# Substitutions in a minibinder against dihydrofolate reductase

The target is dihydrofolate reductase from Micrococcaceae.

Target sequence: MTRFRYFVAASVDGYIADEHDSLDWLTTYDDYHVGFHDPAAAFLQEIGAVVMGADTYRWLGNHMSKTRAPWPYAGTPCWVFTHRELAAEAGADLTFIRGDVEEWAGDIAADAGEKDVWVLGGGGLAGQLLDSGYLDEVILFTIPLLLGGGRPLASLRAPLELSPTMSREYGRGVRETRYDVAKPPSVSRNVS

Starting binder sequence: MKRYKVIFELINVDDPTKKFNIAAKVKENEVAEAIEEIDRIYEELAKKGYAELSTEVIEEEEQ

In silico complex, binder last:
């Protein structure tokens, strides 16, 4: 069964971007997997579709423009929740969608085929998927620093319990922890 | 009330690697509003070189 998986890095104090919507603090840790199997590369092999919010999409576009990097998810369908007209990125397979995550989860899962959906972020979209019962796993890479503010890991309506399934330490003091998401007993998912 | 998936495929005429879909799920009584939104989208995106390849309206029986 296709799973929705939030594979994400955060500071120790729970932020995925600093107060300036910057990831500069994170990019100095890109070598954390030297001497290990690359966990991001392994994860991407399990992914058949990507979903993200508008702010994340705009950040990617700005980053690609600044670095002259190509679209990083070539060959993978990408779904962007937005109420705004956003420009296409060269080489991207993009669908811009309006509406609730519940309305689109089945279509996104179908695009993943026999693989999984990567919830790229941000914390608002991840929170909506958590609140609706459509997010199945959190894979958190904790970066050993405190940001003191910024974009939270998830914006939830109520606290949600997670069940840890694995943890592993990498270089630079980066720790991966994987969690299964507990489902409320009355939540139903419509996948058609 | 019947529900519809509306899918608009667009491409940049000067750069065919810049293509995307815009999709929405609407109730039957909202289809006309979705068409009006298409007209607004085309007005703005046409200034940037985009053209419509297709528009599909698909009735959905169940979700």
């Amino acid at each position: 069964m296709t799973r929705f998986r939030y594979f994400v890095a955060a500071s120790v104090d729970g932020y995925i971007a600093d107060e300036h919507d910057s990831l500069d603090w994170l990019t100095t840790y890109d070598d954390y997997h030297v001497g290990f199997h690359d966990p991001a590369a392994a994860f991407l092999q399990e992914i058949g579709a990507v979903v993200m919010g508008a702010d994340t999409y705009r950040w990617l576009g700005n980053h690609m423009s600044k670095t002259r990097a190509p679209w990083p998810y070539a060959g993978t369908p990408c779904w962007v929740f937005t109420h705004r007209e956003l420009a296409a990125e060269a080489g991207a397979d993009l669908t811009f969608i309006r509406g609730d995550v519940e309305e689109w989860a089945g279509d996104i899962a179908a695009d993943a085929g026999e693989k999984d959906v990567w919830v790229l972020g941000g914390g608002g979209l991840a929170g909506q998927l958590l609140d609706s019962g459509y997010l199945d796993e959190v894979i958190l890479f904790t970066i050993p620093l405190l940001l003191g503010g910024g974009r939270p890991l998830a914006s939830l309506r109520a606290p949600l319990e997670l069940s840890p399934t694995m943890s592993r330490e990498y270089g630079r003091g980066v720790r991966e922890t994987r969690y299964d998401v507990a489902k409320p007993p009355s939540v139903s998912r419509n996948v058609s | 009330m019947k529900r519809y998936k509306v899918i608009f495929e667009l491409i940049n005429v000067d750069d065919p690697t810049k293509k995307f879909n815009i999709a929405a799920k609407v109730k039957e009584n909202e289809v006309a509003e979705a068409i009006e939104e298409i007209d607004r989208i085309y007005e703005e995106l046409a200034k940037k070189g985009y053209a419509e390849l297709s528009t599909e309206v698909i009735e959905e029986e169940e979700q």

All structures and binding outcomes here come from computational prediction, and none has been measured in the laboratory.

Mutant 1. Changing binder alanine 24 to valine raises computed binding over the starting design. In the binder's second strand, Ala24 only grazes target Arg98 and Trp104, and valine only grazes Trp104, so the contacts do not explain the gain. Valine's branched side chain generally suits strands and may steady this one. The mutant becomes the baseline, the best design so far, on which the next is built and against which it is judged.

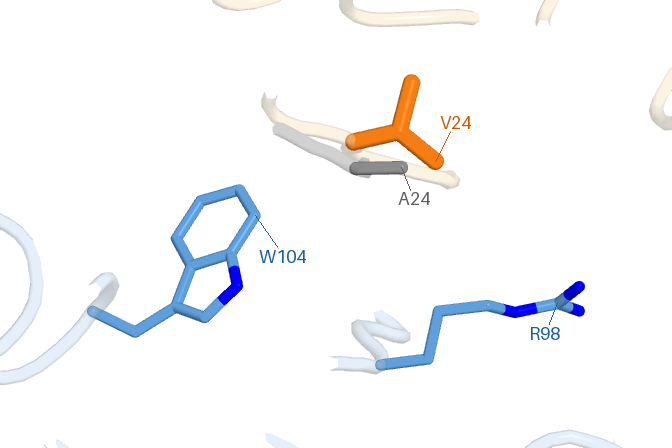
Binder alanine 24 to valine beside target Arg98 and Trp104, with the old side chain gray, the new one orange and the target's residues blue. Throughout, dashed lines are the polar contacts of just the one model drawn; some don't hold up in repeat predictions, and the text doesn't count them.

Mutant 2. With threonine 17 changed to asparagine and isoleucine 22 to methionine, the design ranks about level with the baseline. Loop residue 17 keeps its backbone hydrogen bond to target Gly91 and adds packing against target Ala90. In the second strand, Ile22 rests on target Leu86, whereas methionine merely brushes target Phe96. A small gain and a small loss may cancel, or neither may matter. The baseline is unchanged.

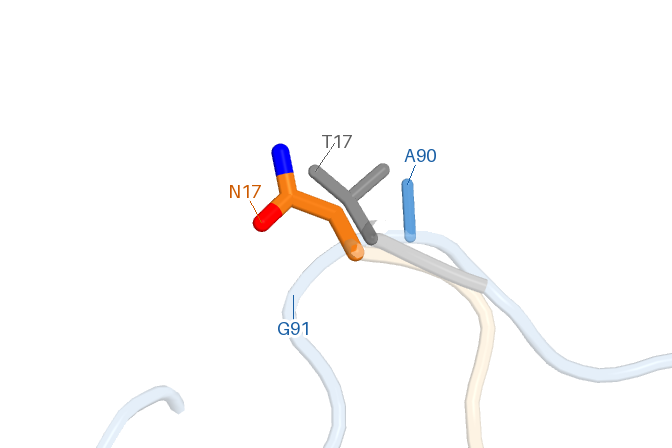
Binder threonine 17 to asparagine, with target Ala90 and Gly91.

Mutant 3. Substituting lysine 5 to arginine sends computed binding sharply down. Lys5, in the binder's first strand, lies against Trp104 and forms a salt bridge with Asp107, both on a target helix. With arginine, the binder can no longer be placed reliably. Since the charge is conserved, shape is the likely cause: a broad guanidinium group may not fit where lysine's slim chain does. Lys5 stays.

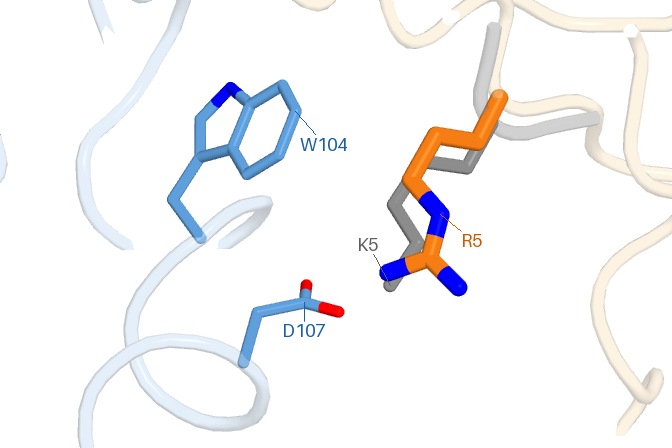
Binder lysine 5 to arginine, laid onto the earlier design's pose, with target Trp104 and Asp107.

Mutant 4. The pair lysine 25 to arginine and leucine 45 to proline ranks far lower. Lys25, in the second strand, donates a hydrogen bond to the backbone of target Glu103, packs against Glu103 and Trp104, and pairs with Asp107. In the mutant the binder shifts. Arginine retains the Trp104 and Asp107 contacts but leaves Glu103 for target Trp79 and Thr95. Residue 45 trades a faint touch on target Leu86 for one on Ala88, and proline may also distort the binder helix in which it sits. Either substitution could be responsible, and neither is kept.

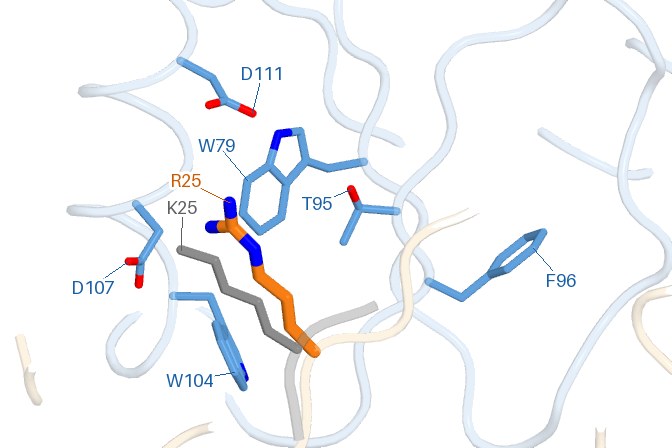
Binder lysine 25 to arginine, the old binder laid onto the new pose, with target Trp79, Thr95, Phe96, Trp104, Asp107 and Asp111.

Mutant 5. When asparagine 21 is changed to aspartate, the modelled interface deteriorates severely. Binder Asn21 joins the second strand to a target strand through backbone hydrogen bonds with Leu94 and Phe96, and it also packs against and hydrogen bonds to Thr95. The mutant has no dependable binding position. Aspartate is nearly the same size, but its side chain cannot donate a hydrogen bond, and its charge is probably costly to bury between strands. Asn21 is retained.

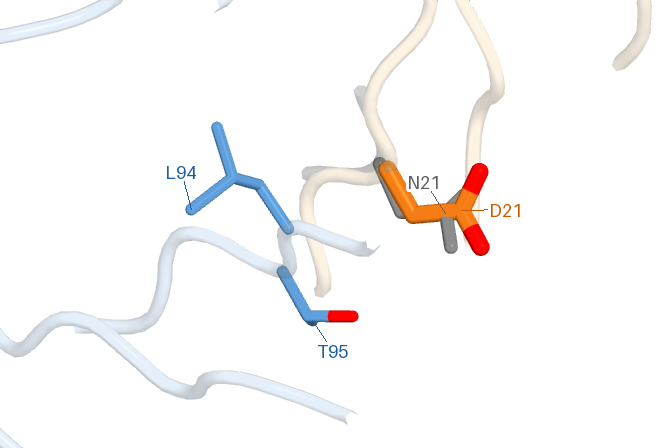
Binder asparagine 21 to aspartate, laid onto the earlier design's pose, with target Leu94 and Thr95.

Mutant 6. Computed binding falls steeply with alanine 23 to leucine and glutamine 63 to asparagine. Binder Ala23 continues the strand pairing with a backbone hydrogen bond to target Phe96, and sits against target Trp104. Gln63, the binder's last residue, hydrogen bonds to target Asn190. No convincing complex emerges for the mutant. Crowding by leucine seems more likely than an effect of shortening a terminal side chain, although this pair cannot separate the two. Both are dropped.

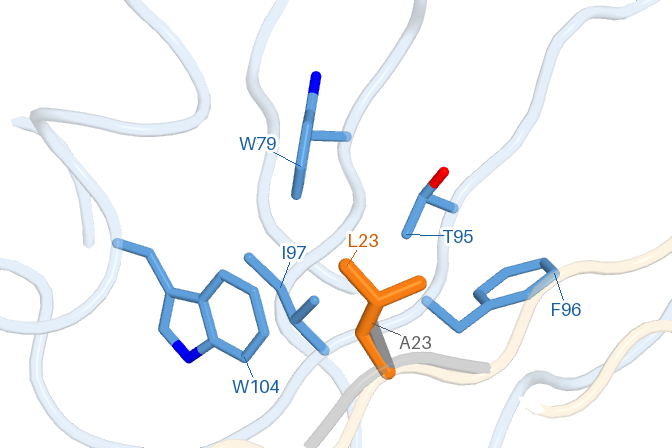
Binder alanine 23 to leucine, laid onto the earlier design's pose, with target Trp79, Thr95, Phe96, Ile97 and Trp104.

Mutant 7. Glutamate 9 to lysine, together with tyrosine 50 to phenylalanine, ranks higher. Residue 9, in the first strand, makes no lasting contact with the target in either form. In the third strand, residue 50 still packs against target Ala88, but without its hydroxyl it loses a hydrogen bond to that residue's backbone. The contacts thus offer no reason for the gain, and neither substitution can be credited alone. Both enter the baseline.

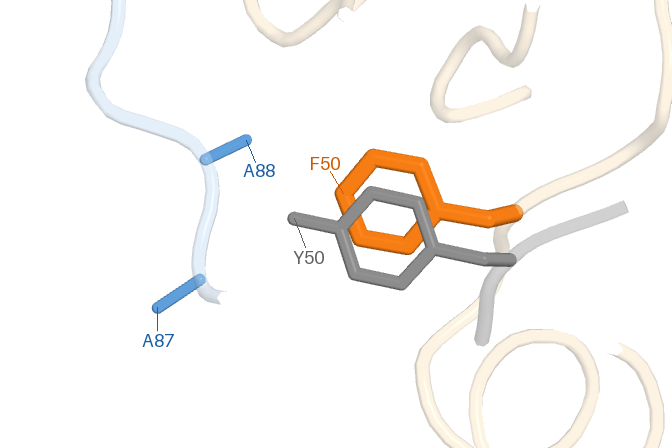
Binder tyrosine 50 to phenylalanine, with target Ala87 and Ala88.

Mutant 8. Changing lysine 48 to glutamate leaves computed binding essentially where it was. Neither side chain at this binder helix position holds a stable contact with the target, which probably explains why reversing the charge matters so little. The baseline keeps Lys48.

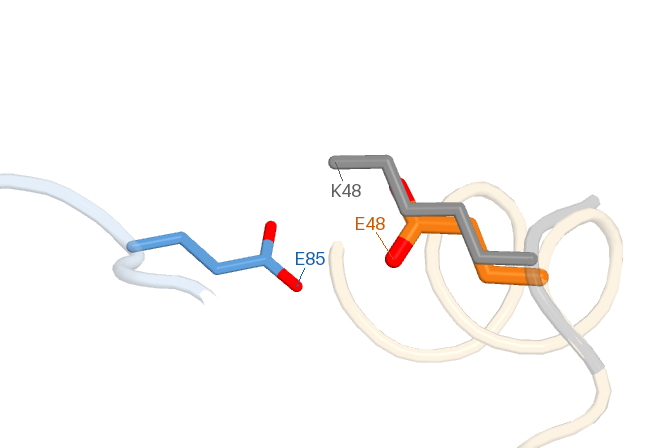
Binder lysine 48 to glutamate, with target Glu85.

Mutant 9. The single substitution lysine 25 to isoleucine ranks far below the baseline. Isoleucine packs against target Glu103 and Trp104, but can form neither lysine's hydrogen bond to the Glu103 backbone nor its salt bridge with Asp107. The binder moves, and its Ile7, Lys19 and Ala23 gain contacts with target Trp104, Asp93 and Arg98, respectively. Meanwhile binder Thr17, Phe20 and Ile22 lose their hold on target Gly91, Leu94 and Leu86. The arginine of mutant 4 also lacks the Glu103 hydrogen bond, suggesting that lysine's amino group helps fix the binder's position. Lys25 remains.

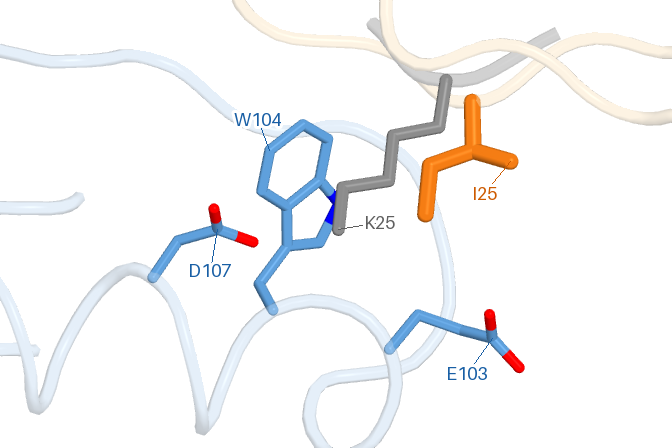
Binder lysine 25 to isoleucine, with target Glu103, Trp104 and Asp107.

Mutant 10. Alanine 23 to threonine makes the modelled interface deteriorate drastically. Where binder Ala23 bonds to the backbone of target Phe96 and nestles against Trp104, threonine yields no trustworthy placement. This substitution is made alone, and it agrees with the leucine result in mutant 6: the space beside Trp104 appears to admit little more than a methyl group. Ala23 stays.

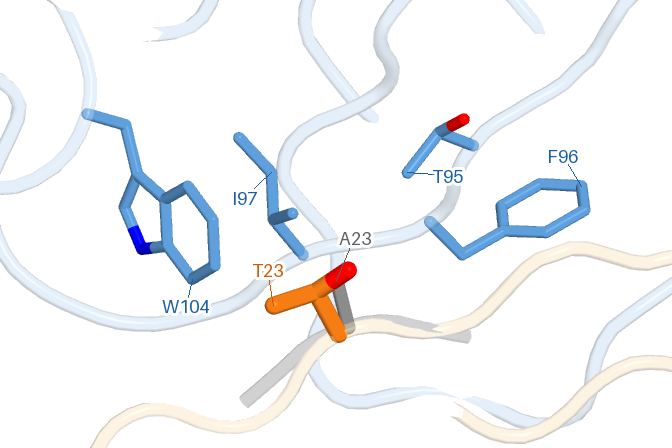
Binder alanine 23 to threonine, laid onto the earlier design's pose, with target Thr95, Phe96, Ile97 and Trp104.

Mutant 11. Computed binding goes up with phenylalanine 20 to methionine and phenylalanine 50 to tyrosine. In the second strand, Phe20 contacts target Ala88, Leu94 and Phe96. Methionine gives up Leu94 but adds Leu86 and Ala87, perhaps because a flexible chain follows this target loop better than a rigid ring. Restoring Tyr50 restores the hydrogen bond to the Ala88 backbone. Elsewhere, binder Thr17 settles against target Ala90, and binder Leu45 against target Leu86. The two substitutions cannot be weighed separately, and both are carried forward.

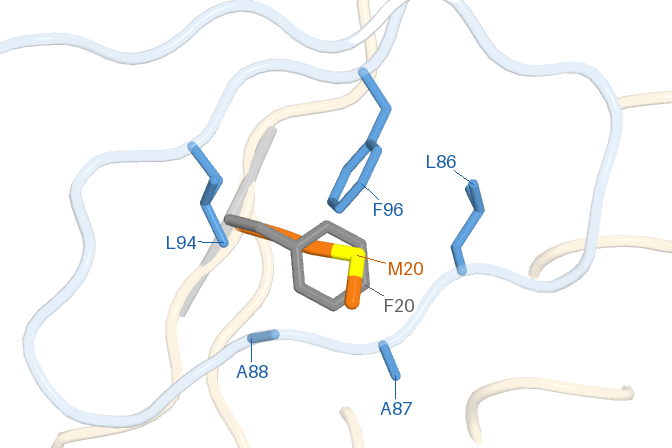
Binder phenylalanine 20 to methionine, with target Leu86, Ala87, Ala88, Leu94 and Phe96.

Mutant 12. Aspartate 14 to asparagine makes no appreciable difference to the ranking. This binder loop residue has no persistent target contact before or after, so removing its charge has little to act on. The baseline stands.

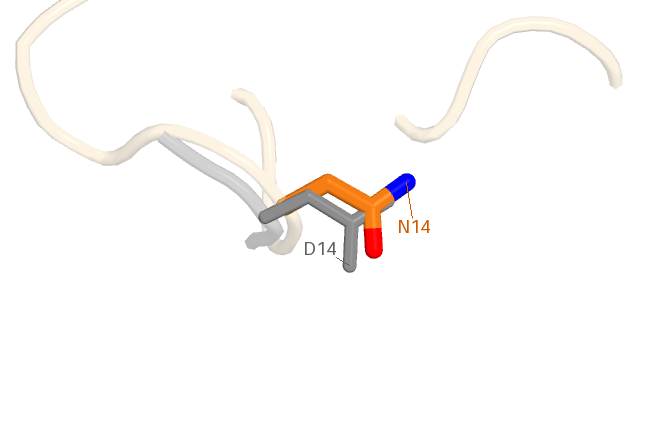
Binder aspartate 14 to asparagine, with no target residue close enough to be drawn.

Mutant 13. Combining methionine 20 to tryptophan with isoleucine 22 to methionine lowers computed binding. Tryptophan keeps target Phe96, reaches Glu85 and hydrogen bonds to the Leu86 backbone, but loses methionine's packing on Leu86, Ala87 and Ala88. Residue 22 also leaves Leu86 and only skims target Thr95, Phe96 and Arg98. Binder Asn21 exchanges its hydrogen bond to target Thr95 for one to the Leu94 backbone. In the binder helix, Ile41 gains contact with target Glu85, Leu45 loses target Leu86, and Lys48 loses a salt bridge that it makes with Glu85 in the current baseline. Because Met22 is tolerated in mutant 2, tryptophan's bulk is the likelier cause, though it is not tested alone. Neither substitution is adopted.

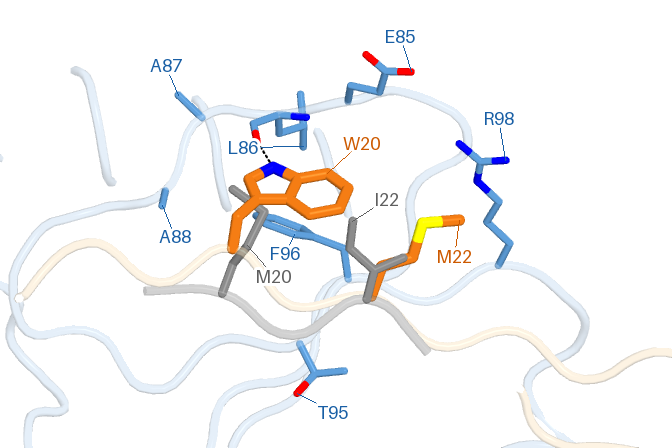
Binder methionine 20 to tryptophan and isoleucine 22 to methionine, with target Glu85, Leu86, Ala87, Ala88, Thr95, Phe96 and Arg98.

Mutant 14. The modelled interface improves with phenylalanine 8 to leucine and aspartate 39 to tyrosine. Neither position, in the first strand and the helix respectively, makes steady contact with the target before or after. However, binder Lys18 now packs against target Ala88, and binder Ile22 and Ala23 engage target His83, through packing and a backbone hydrogen bond. The salt bridge between binder Lys48 and target Glu85 disappears. Any effect is presumably indirect, perhaps through the binder's own packing. The pair joins the baseline.

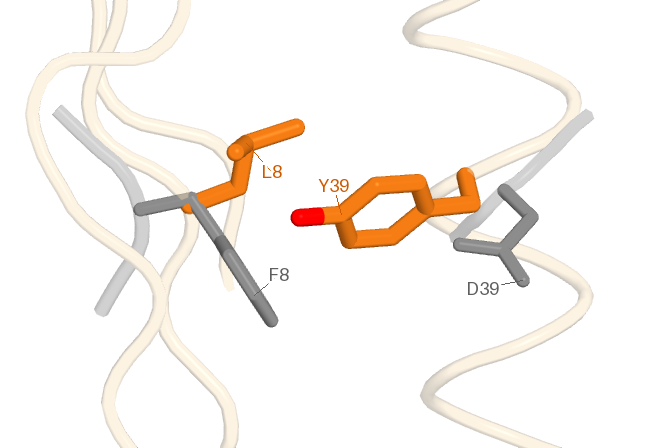
Binder phenylalanine 8 to leucine and aspartate 39 to tyrosine, with no target residue close enough to be drawn.

Mutant 15. With lysine 19 changed to leucine and glutamate 37 to aspartate, the design ranks much lower. Lys19, in the second strand, only lightly touches target Ala88, Ala92 and Leu94, while Glu37 extends from the binder helix to form a salt bridge with target Arg98. The mutant's position on the target is uncertain. Aspartate may be too short to reach Arg98, but a contribution from leucine cannot be excluded. Both are discarded.

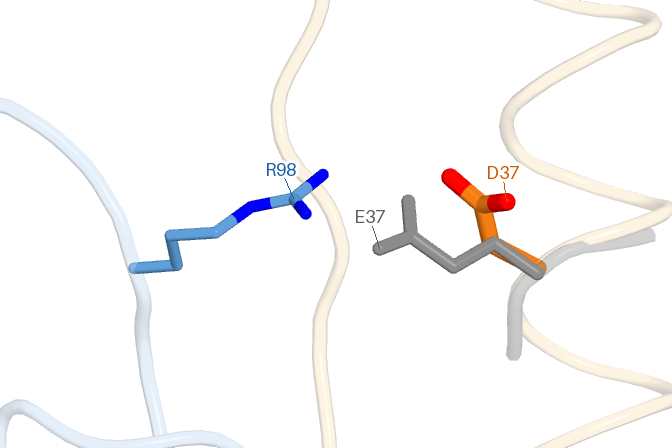
Binder glutamate 37 to aspartate, laid onto the earlier design's pose, with target Arg98.

The best design overall is mutant 14, which ranks far higher than the start and has a confidently predicted interface. It carries Leu8, Lys9, Met20, Val24 and Tyr39, with the original tyrosine back at position 50.

Final binder sequence: MKRYKVILKLINVDDPTKKMNIAVKVKENEVAEAIEEIYRIYEELAKKGYAELSTEVIEEEEQ

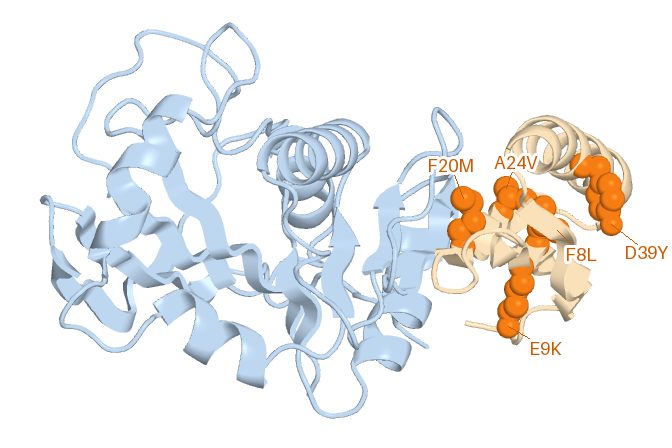
The whole final complex, with the target pale blue, the binder pale orange and the side chains that differ from the start as orange spheres.

Against this target, the predictions favor a binder strand that pairs with the backbone of target Leu94 and Phe96. Along that strand they favor a neutral asparagine at position 21, facing target Thr95, alanine at 23, against target Trp104, and the strand-forming valine at 24. Lysines at binder positions 5 and 25 combine packing on target Trp104 with salt bridges to Asp107. Binder Arg3 and Glu37 add salt bridges to target Glu103 and Arg98, although neither is tested alone.

On the target loop from His83 to Ala88, the best design places moderately sized hydrophobic side chains, Met20, Ile22, Ile41 and Leu45, along with Tyr50, whose hydroxyl reaches the Ala88 backbone. The predictions argue against enlarging binder residue 23, putting a negative charge at 21, or replacing Lys5 or Lys25, even with arginine in the case of Lys5. On the weaker evidence of paired substitutions, they also disfavor tryptophan at 20, proline at 45 and a shorter acid at 37.